Engineer: The target is a bacterial DUF1844 domain-containing protein, possibly just one domain of it: MEEKERREELPPVNFSMFVLSLNTSALVHLGELPDPHTQEKKKNLPLAKQTIDILDMLKEKTRGNLTREEEKLLDSILYELRMIFLRVSGQ

The starting binder is a nanobody: EVQLVESGGGLVQPGRSLTLSCAASGFTVSRFVIGWYRQAPGKQRELVAAIYDDRTNYADSVKGRFTISRDNAKNSIYLQMNSLRPEDTALYYCAALIWDGTLDIYWGQGTQVTVSS

How does it sit on the target?

Analyst: It covers a mostly helical surface. With each chain numbered sequentially, not by an antibody scheme, binder V33 in CDR1 and A50, Y52, R55 and N57 in CDR2 gather around target Y79 and M83. In CDR3, L97, W99, L103 and I105 cover target I52, R82, F85 and L86, while T102, D104 and the L103 backbone make polar contacts with target K49 and D53. Framework residues, including Y37, R45 and L47, meet the target between L86 and Q91. These structures are computed, and every verdict on binding comes from a prediction of the interface, not a measurement.

Engineer: What does the first round, D100E/I105L in the binder, do?

Analyst: The modelled interaction gets stronger, and both replacements are kept. Position 100 has no lasting target contact with either acid. At 105, isoleucine lies against target F85 and L86, whereas leucine meets S89. Leucine's different branching may suit this part of the helix, but the two effects cannot be separated.

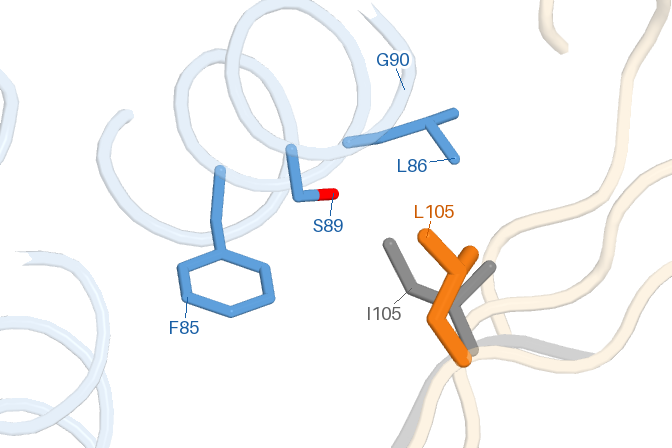
I105L is shown with the old side chain gray, the new one orange, and target F85, L86, S89 and G90 blue. Dashes in these pictures mark polar contacts in a single prediction; only those that persist from model to model count as bonds in the text.

Engineer: And adding I34M/D53E to the binder?

Analyst: Computed binding goes up, making this the best design so far. Neither position holds a steady contact with the target, before or after. Binder Y37 and R45 actually lose hydrogen bonds to the target backbone, so the contacts do not explain the gain.

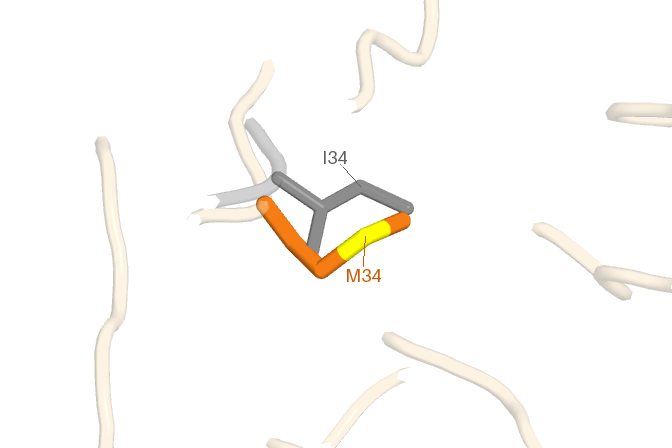
I34M is shown, with no target residue near enough to draw.

Engineer: How does D104E fare on that design?

Analyst: It scores about level in the prediction, so D104 stays. Both acids form a salt bridge with target K49, which suggests that the pairing tolerates an extra carbon of reach. Binder R45 loses its contact with target Q91 at no evident cost.

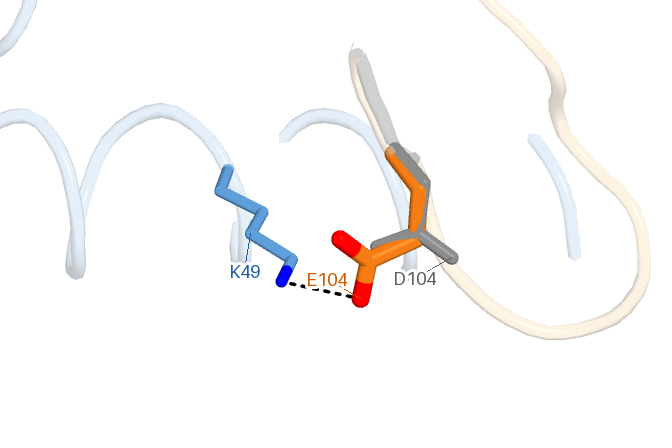
D104E is shown beside target K49.

Engineer: What about N57P/L103F?

Analyst: That pair is predicted to weaken binding greatly. Binder N57 hydrogen-bonds to target Y79 and rests against M83, while proline, which has no polar side chain, only grazes them. Phenylalanine at 103 keeps leucine's contacts and adds packing against target K49 and R82, but binder T102 loses its hydrogen bond to target D53. Either replacement could be responsible.

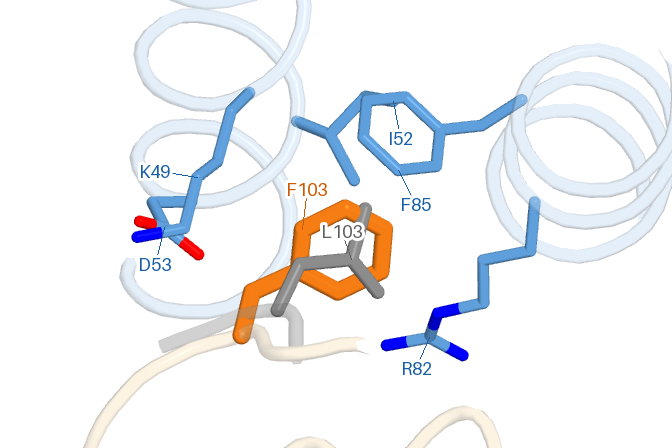
L103F is shown among target K49, I52, D53, R82 and F85.

Engineer: What happens with R55W?

Analyst: The modelled interaction gets much weaker. Tryptophan leans on target Y79 as arginine does, but the hydrogen bond from binder N57 to that tyrosine disappears. A rigid double ring may fit here less well than a flexible, charged chain.

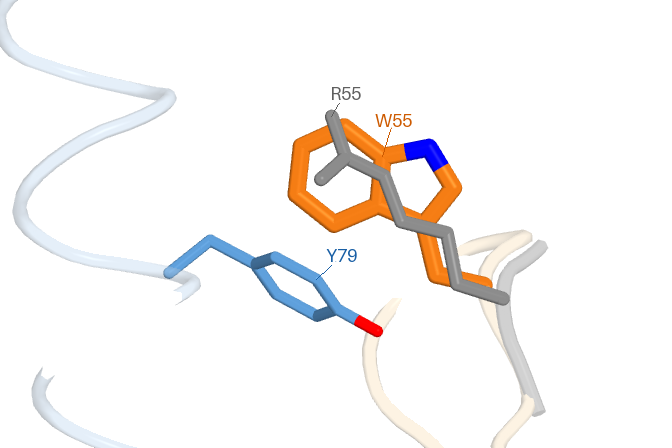
R55W is shown next to target Y79.

Engineer: And W99E?

Analyst: Computed binding goes down sharply. Tryptophan lies against target R82. Glutamate forms a salt bridge with that arginine, but also brings its negative charge near target D53 and D56. Repulsion and the loss of the broad ring plausibly outweigh the new pairing.

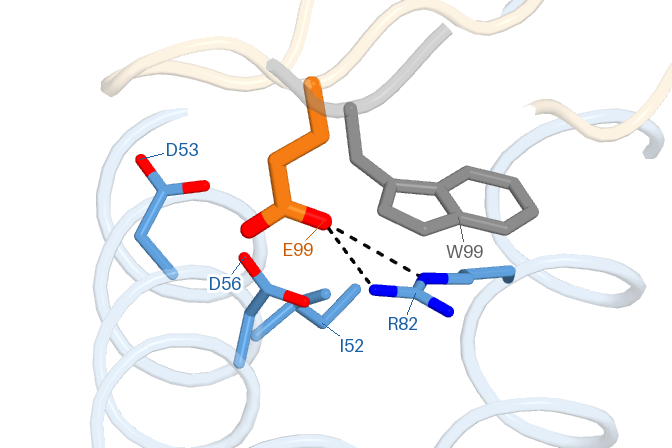
W99E is shown with target I52, D53, D56 and R82.

Engineer: Where does N57R/T102S land?

Analyst: Predicted binding is essentially unchanged, and the pair is not kept. Arginine at 57 stays against target M83 and trades the hydrogen bond to Y79 for a salt bridge with E80. At 102, the hydrogen bond moves from target D53 to K49, while the binder's L103 backbone loses its own bond to K49. The gains and losses may cancel.

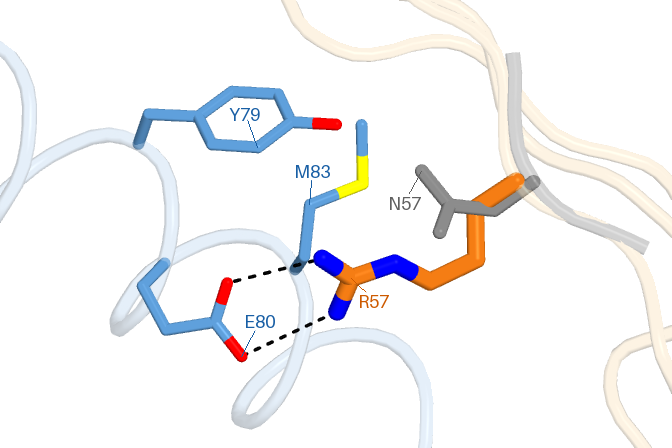
N57R is shown with target Y79, E80 and M83.

Engineer: The next round is L97Y/L103Y. How does it compare?

Analyst: It scores far below the best design so far in the prediction. Between them, the two leucines cover target I52, R82, F85 and L86. Tyrosines may be too bulky or polar for that largely hydrophobic patch, but the variant has no reliable placement from which to read new contacts.

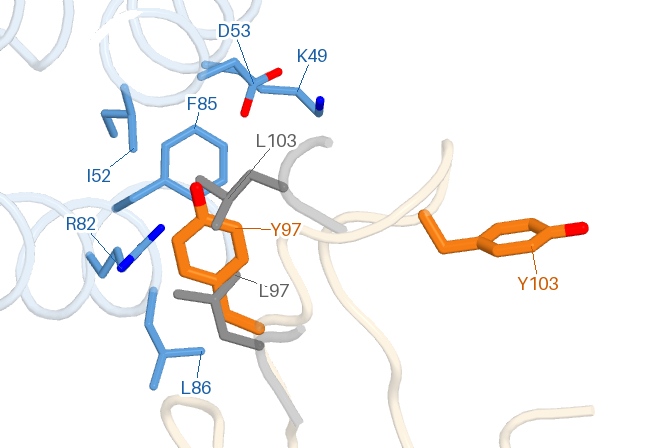
L97Y/L103Y is shown with target K49, I52, D53, R82, F85 and L86.

Engineer: What does W99Y do?

Analyst: It is predicted to weaken binding substantially. Tyrosine still meets target R82, though binder N57 loses its hydrogen bond to target Y79, and binder R45 leaves target G90 and Q91. Since a neutral ring and an acid both fare poorly at 99, repulsion cannot be the whole explanation. Tryptophan's size and shape probably matter.

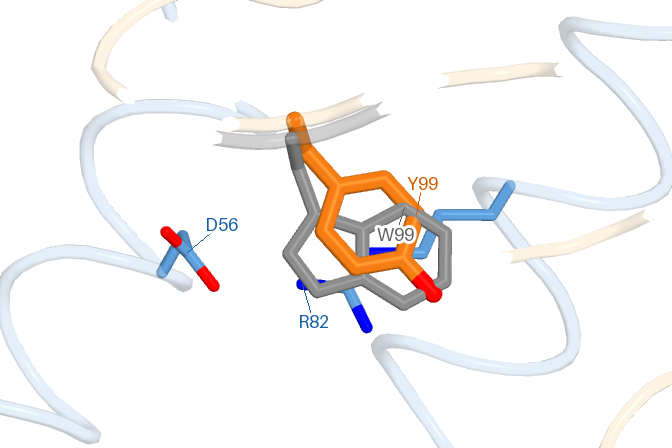
W99Y is shown beside target D56 and R82.

Engineer: How about L103Y/L105N?

Analyst: Computed binding drops steeply. The leucine at 103 contacts target I52 and F85, and the one at 105 contacts S89. Their replacements are both more polar, which may be costly, but the modelled complex is too uncertain to show what either does.

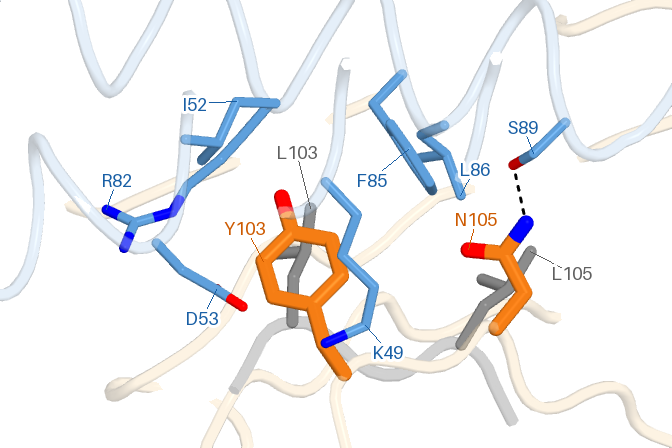
L103Y/L105N is shown with target residues including I52, F85, L86 and S89.

Engineer: And L103Y/D104L?

Analyst: The modelled interaction is far weaker, again without a dependable arrangement of the chains. Leucine at 104 cannot make aspartate's salt bridge to target K49. All three unresolved variants share L103Y, which casts suspicion on that tyrosine, although none tests it alone.

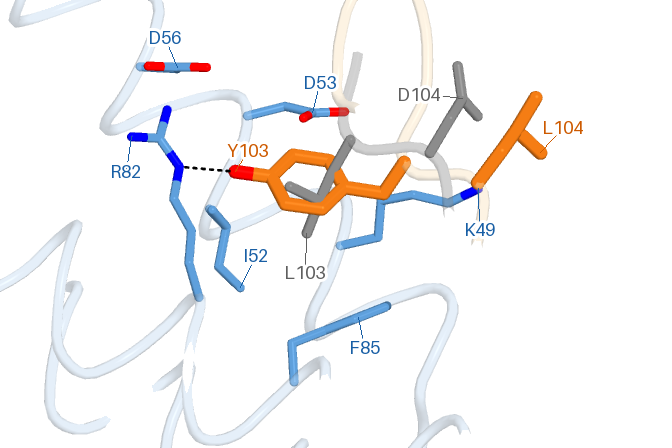
L103Y/D104L is shown with target K49, I52, D53, D56, R82 and F85.

Engineer: What comes of R55S/L97I?

Analyst: Predicted binding falls a long way. Serine at 55 still touches target Y79, but binder N57 loses its hydrogen bond there, as it does with R55W. Isoleucine at 97 retains target F85 and L86 but gives up R82, perhaps because it branches closer to the backbone. The cost could lie at either site.

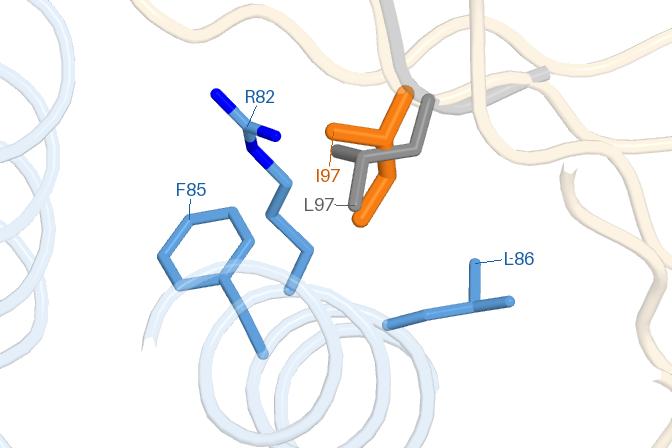
L97I is shown against target R82, F85 and L86.

Engineer: How does G101E/D104P turn out?

Analyst: The modelled interaction gets considerably weaker. Position 101 stays marginal, with glycine brushing target D53 and glutamate brushing K49. Proline at 104 sits against target K49 and F85 but forfeits the salt bridge, and binder N57 and T102 lose hydrogen bonds. The missing charge pair or a stiffer loop could contribute, as could the loss of glycine's flexibility.

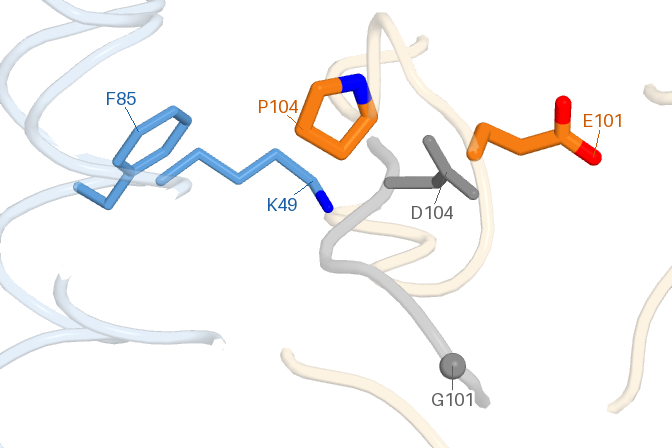
G101E/D104P is shown near target K49 and F85.

Engineer: And Y52M/G101K?

Analyst: Computed binding goes down, though less than in the previous round. Methionine at 52 keeps the contact with target Y79, lysine at 101 finds no steady partner, and binder N57 again loses its hydrogen bond. An aromatic ring may suit target Y79 better, but the lysine's share is unknown.

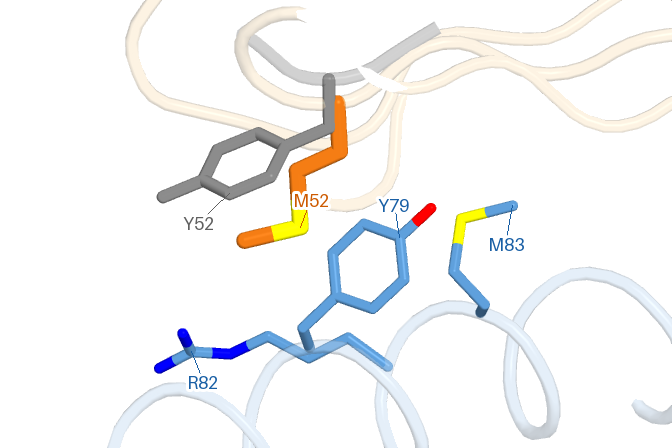
Y52M is shown with target Y79, R82 and M83.

Engineer: What about V33I?

Analyst: It is predicted to strengthen binding and joins the best design so far. Valine contacts target M83, while isoleucine reaches both M83 and R82. With only one replacement in this round, the gain belongs to it, probably because the extra carbon fills a little space against the helix.

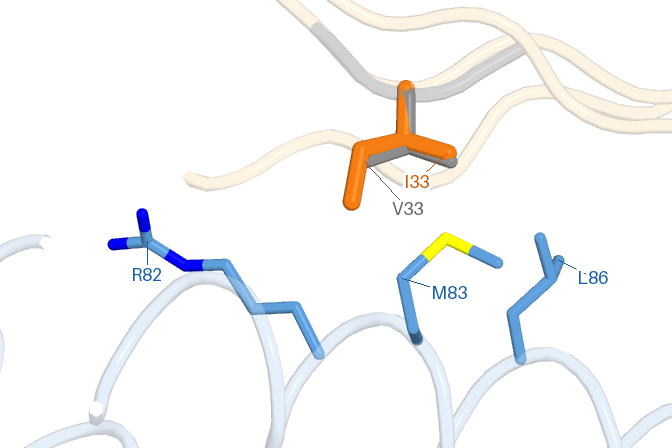
V33I is shown with target R82, M83 and L86.

Engineer: With that in place, what does A50L/L105H do?

Analyst: The prediction scores it far below the best design so far. Position 50 still meets target M83, and 105 still meets S89. However, binder I33 loses target M83, binder L47 loses L86, and binder Y37 shifts its packing from G90 to R87. The larger leucine may crowd its neighbours, though the histidine could also be at fault.

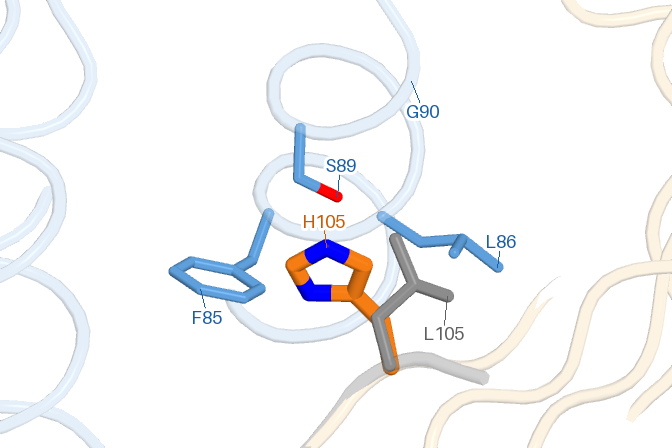
L105H is shown with target F85, L86, S89 and G90.

Engineer: How does L97M fare?

Analyst: The modelled interaction gets weaker. Methionine touches target R82, F85 and L86 just as leucine does, while binder L105 loses its contact with target S89. Leucine's particular shape may fill this spot better, even though the partners are the same.

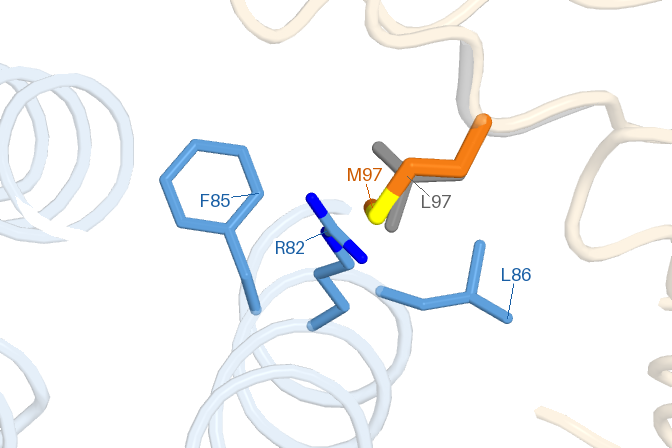
L97M is shown against target R82, F85 and L86.

Engineer: And L103H?

Analyst: Computed binding holds about steady, so leucine stays. Histidine preserves the backbone hydrogen bonds to target K49 and D53 and the contact with I52. It gives up target F85, but lies against D56 and R82 and hydrogen-bonds to D53 and R82. Those polar contacts seem to repay the lost packing, so polarity alone is unlikely to explain the L103Y results.

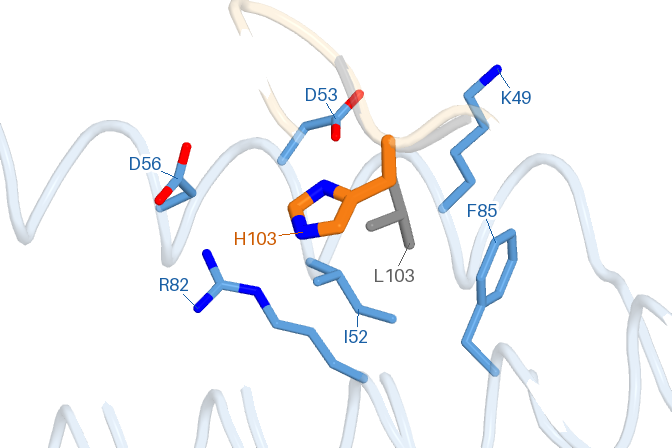
L103H is shown among target K49, I52, D53, D56, R82 and F85.

Engineer: Which design ranks highest overall?

Analyst: The one carrying V33I/I34M/D53E/D100E/I105L. Its interface is confidently modelled, and its predicted binding is far stronger than that of the starting design. Its sequence is: EVQLVESGGGLVQPGRSLTLSCAASGFTVSRFIMGWYRQAPGKQRELVAAIYEDRTNYADSVKGRFTISRDNAKNSIYLQMNSLRPEDTALYYCAALIWEGTLDLYWGQGTQVTVSS

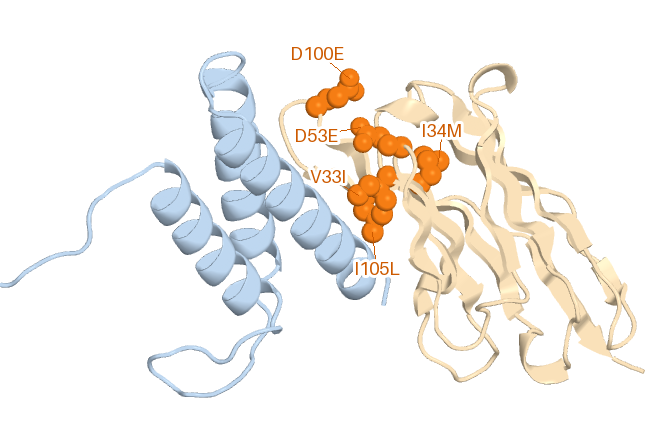
The whole final complex is shown with the target pale blue, the binder pale orange, and side chains that differ from the start as orange spheres.

Engineer: What does this target want from a binder?

Analyst: The predictions favor closely fitted hydrophobic side chains over target R82, M83, F85 and L86. Single replacements support isoleucine at binder position 33, leucine at 97 and tryptophan at 99, along with arginine over tryptophan at 55, beside target Y79. Evidence for a small residue at 50, an aromatic one at 52 and leucine at 105 comes only from pairs. Framework Y37, R45 and L47 also contact the target but are never varied.

Around target K49 and D53, the predictions favor keeping polar partners: an acid of either length at binder 104, a hydroxyl at 102, and backbone hydrogen bonds from 103, where leucine or histidine serves. Binder 57 appears to suit a polar side chain that reaches target Y79 or E80.

They disfavor glutamate or tyrosine at binder 99 and methionine at 97. Less certainly, since these come in pairs, they disfavor proline at 57 or 104 and phenylalanine or tyrosine at 103. A new salt bridge or extra packing does not ensure stronger computed binding, so each replacement is best judged together with what its neighbours lose.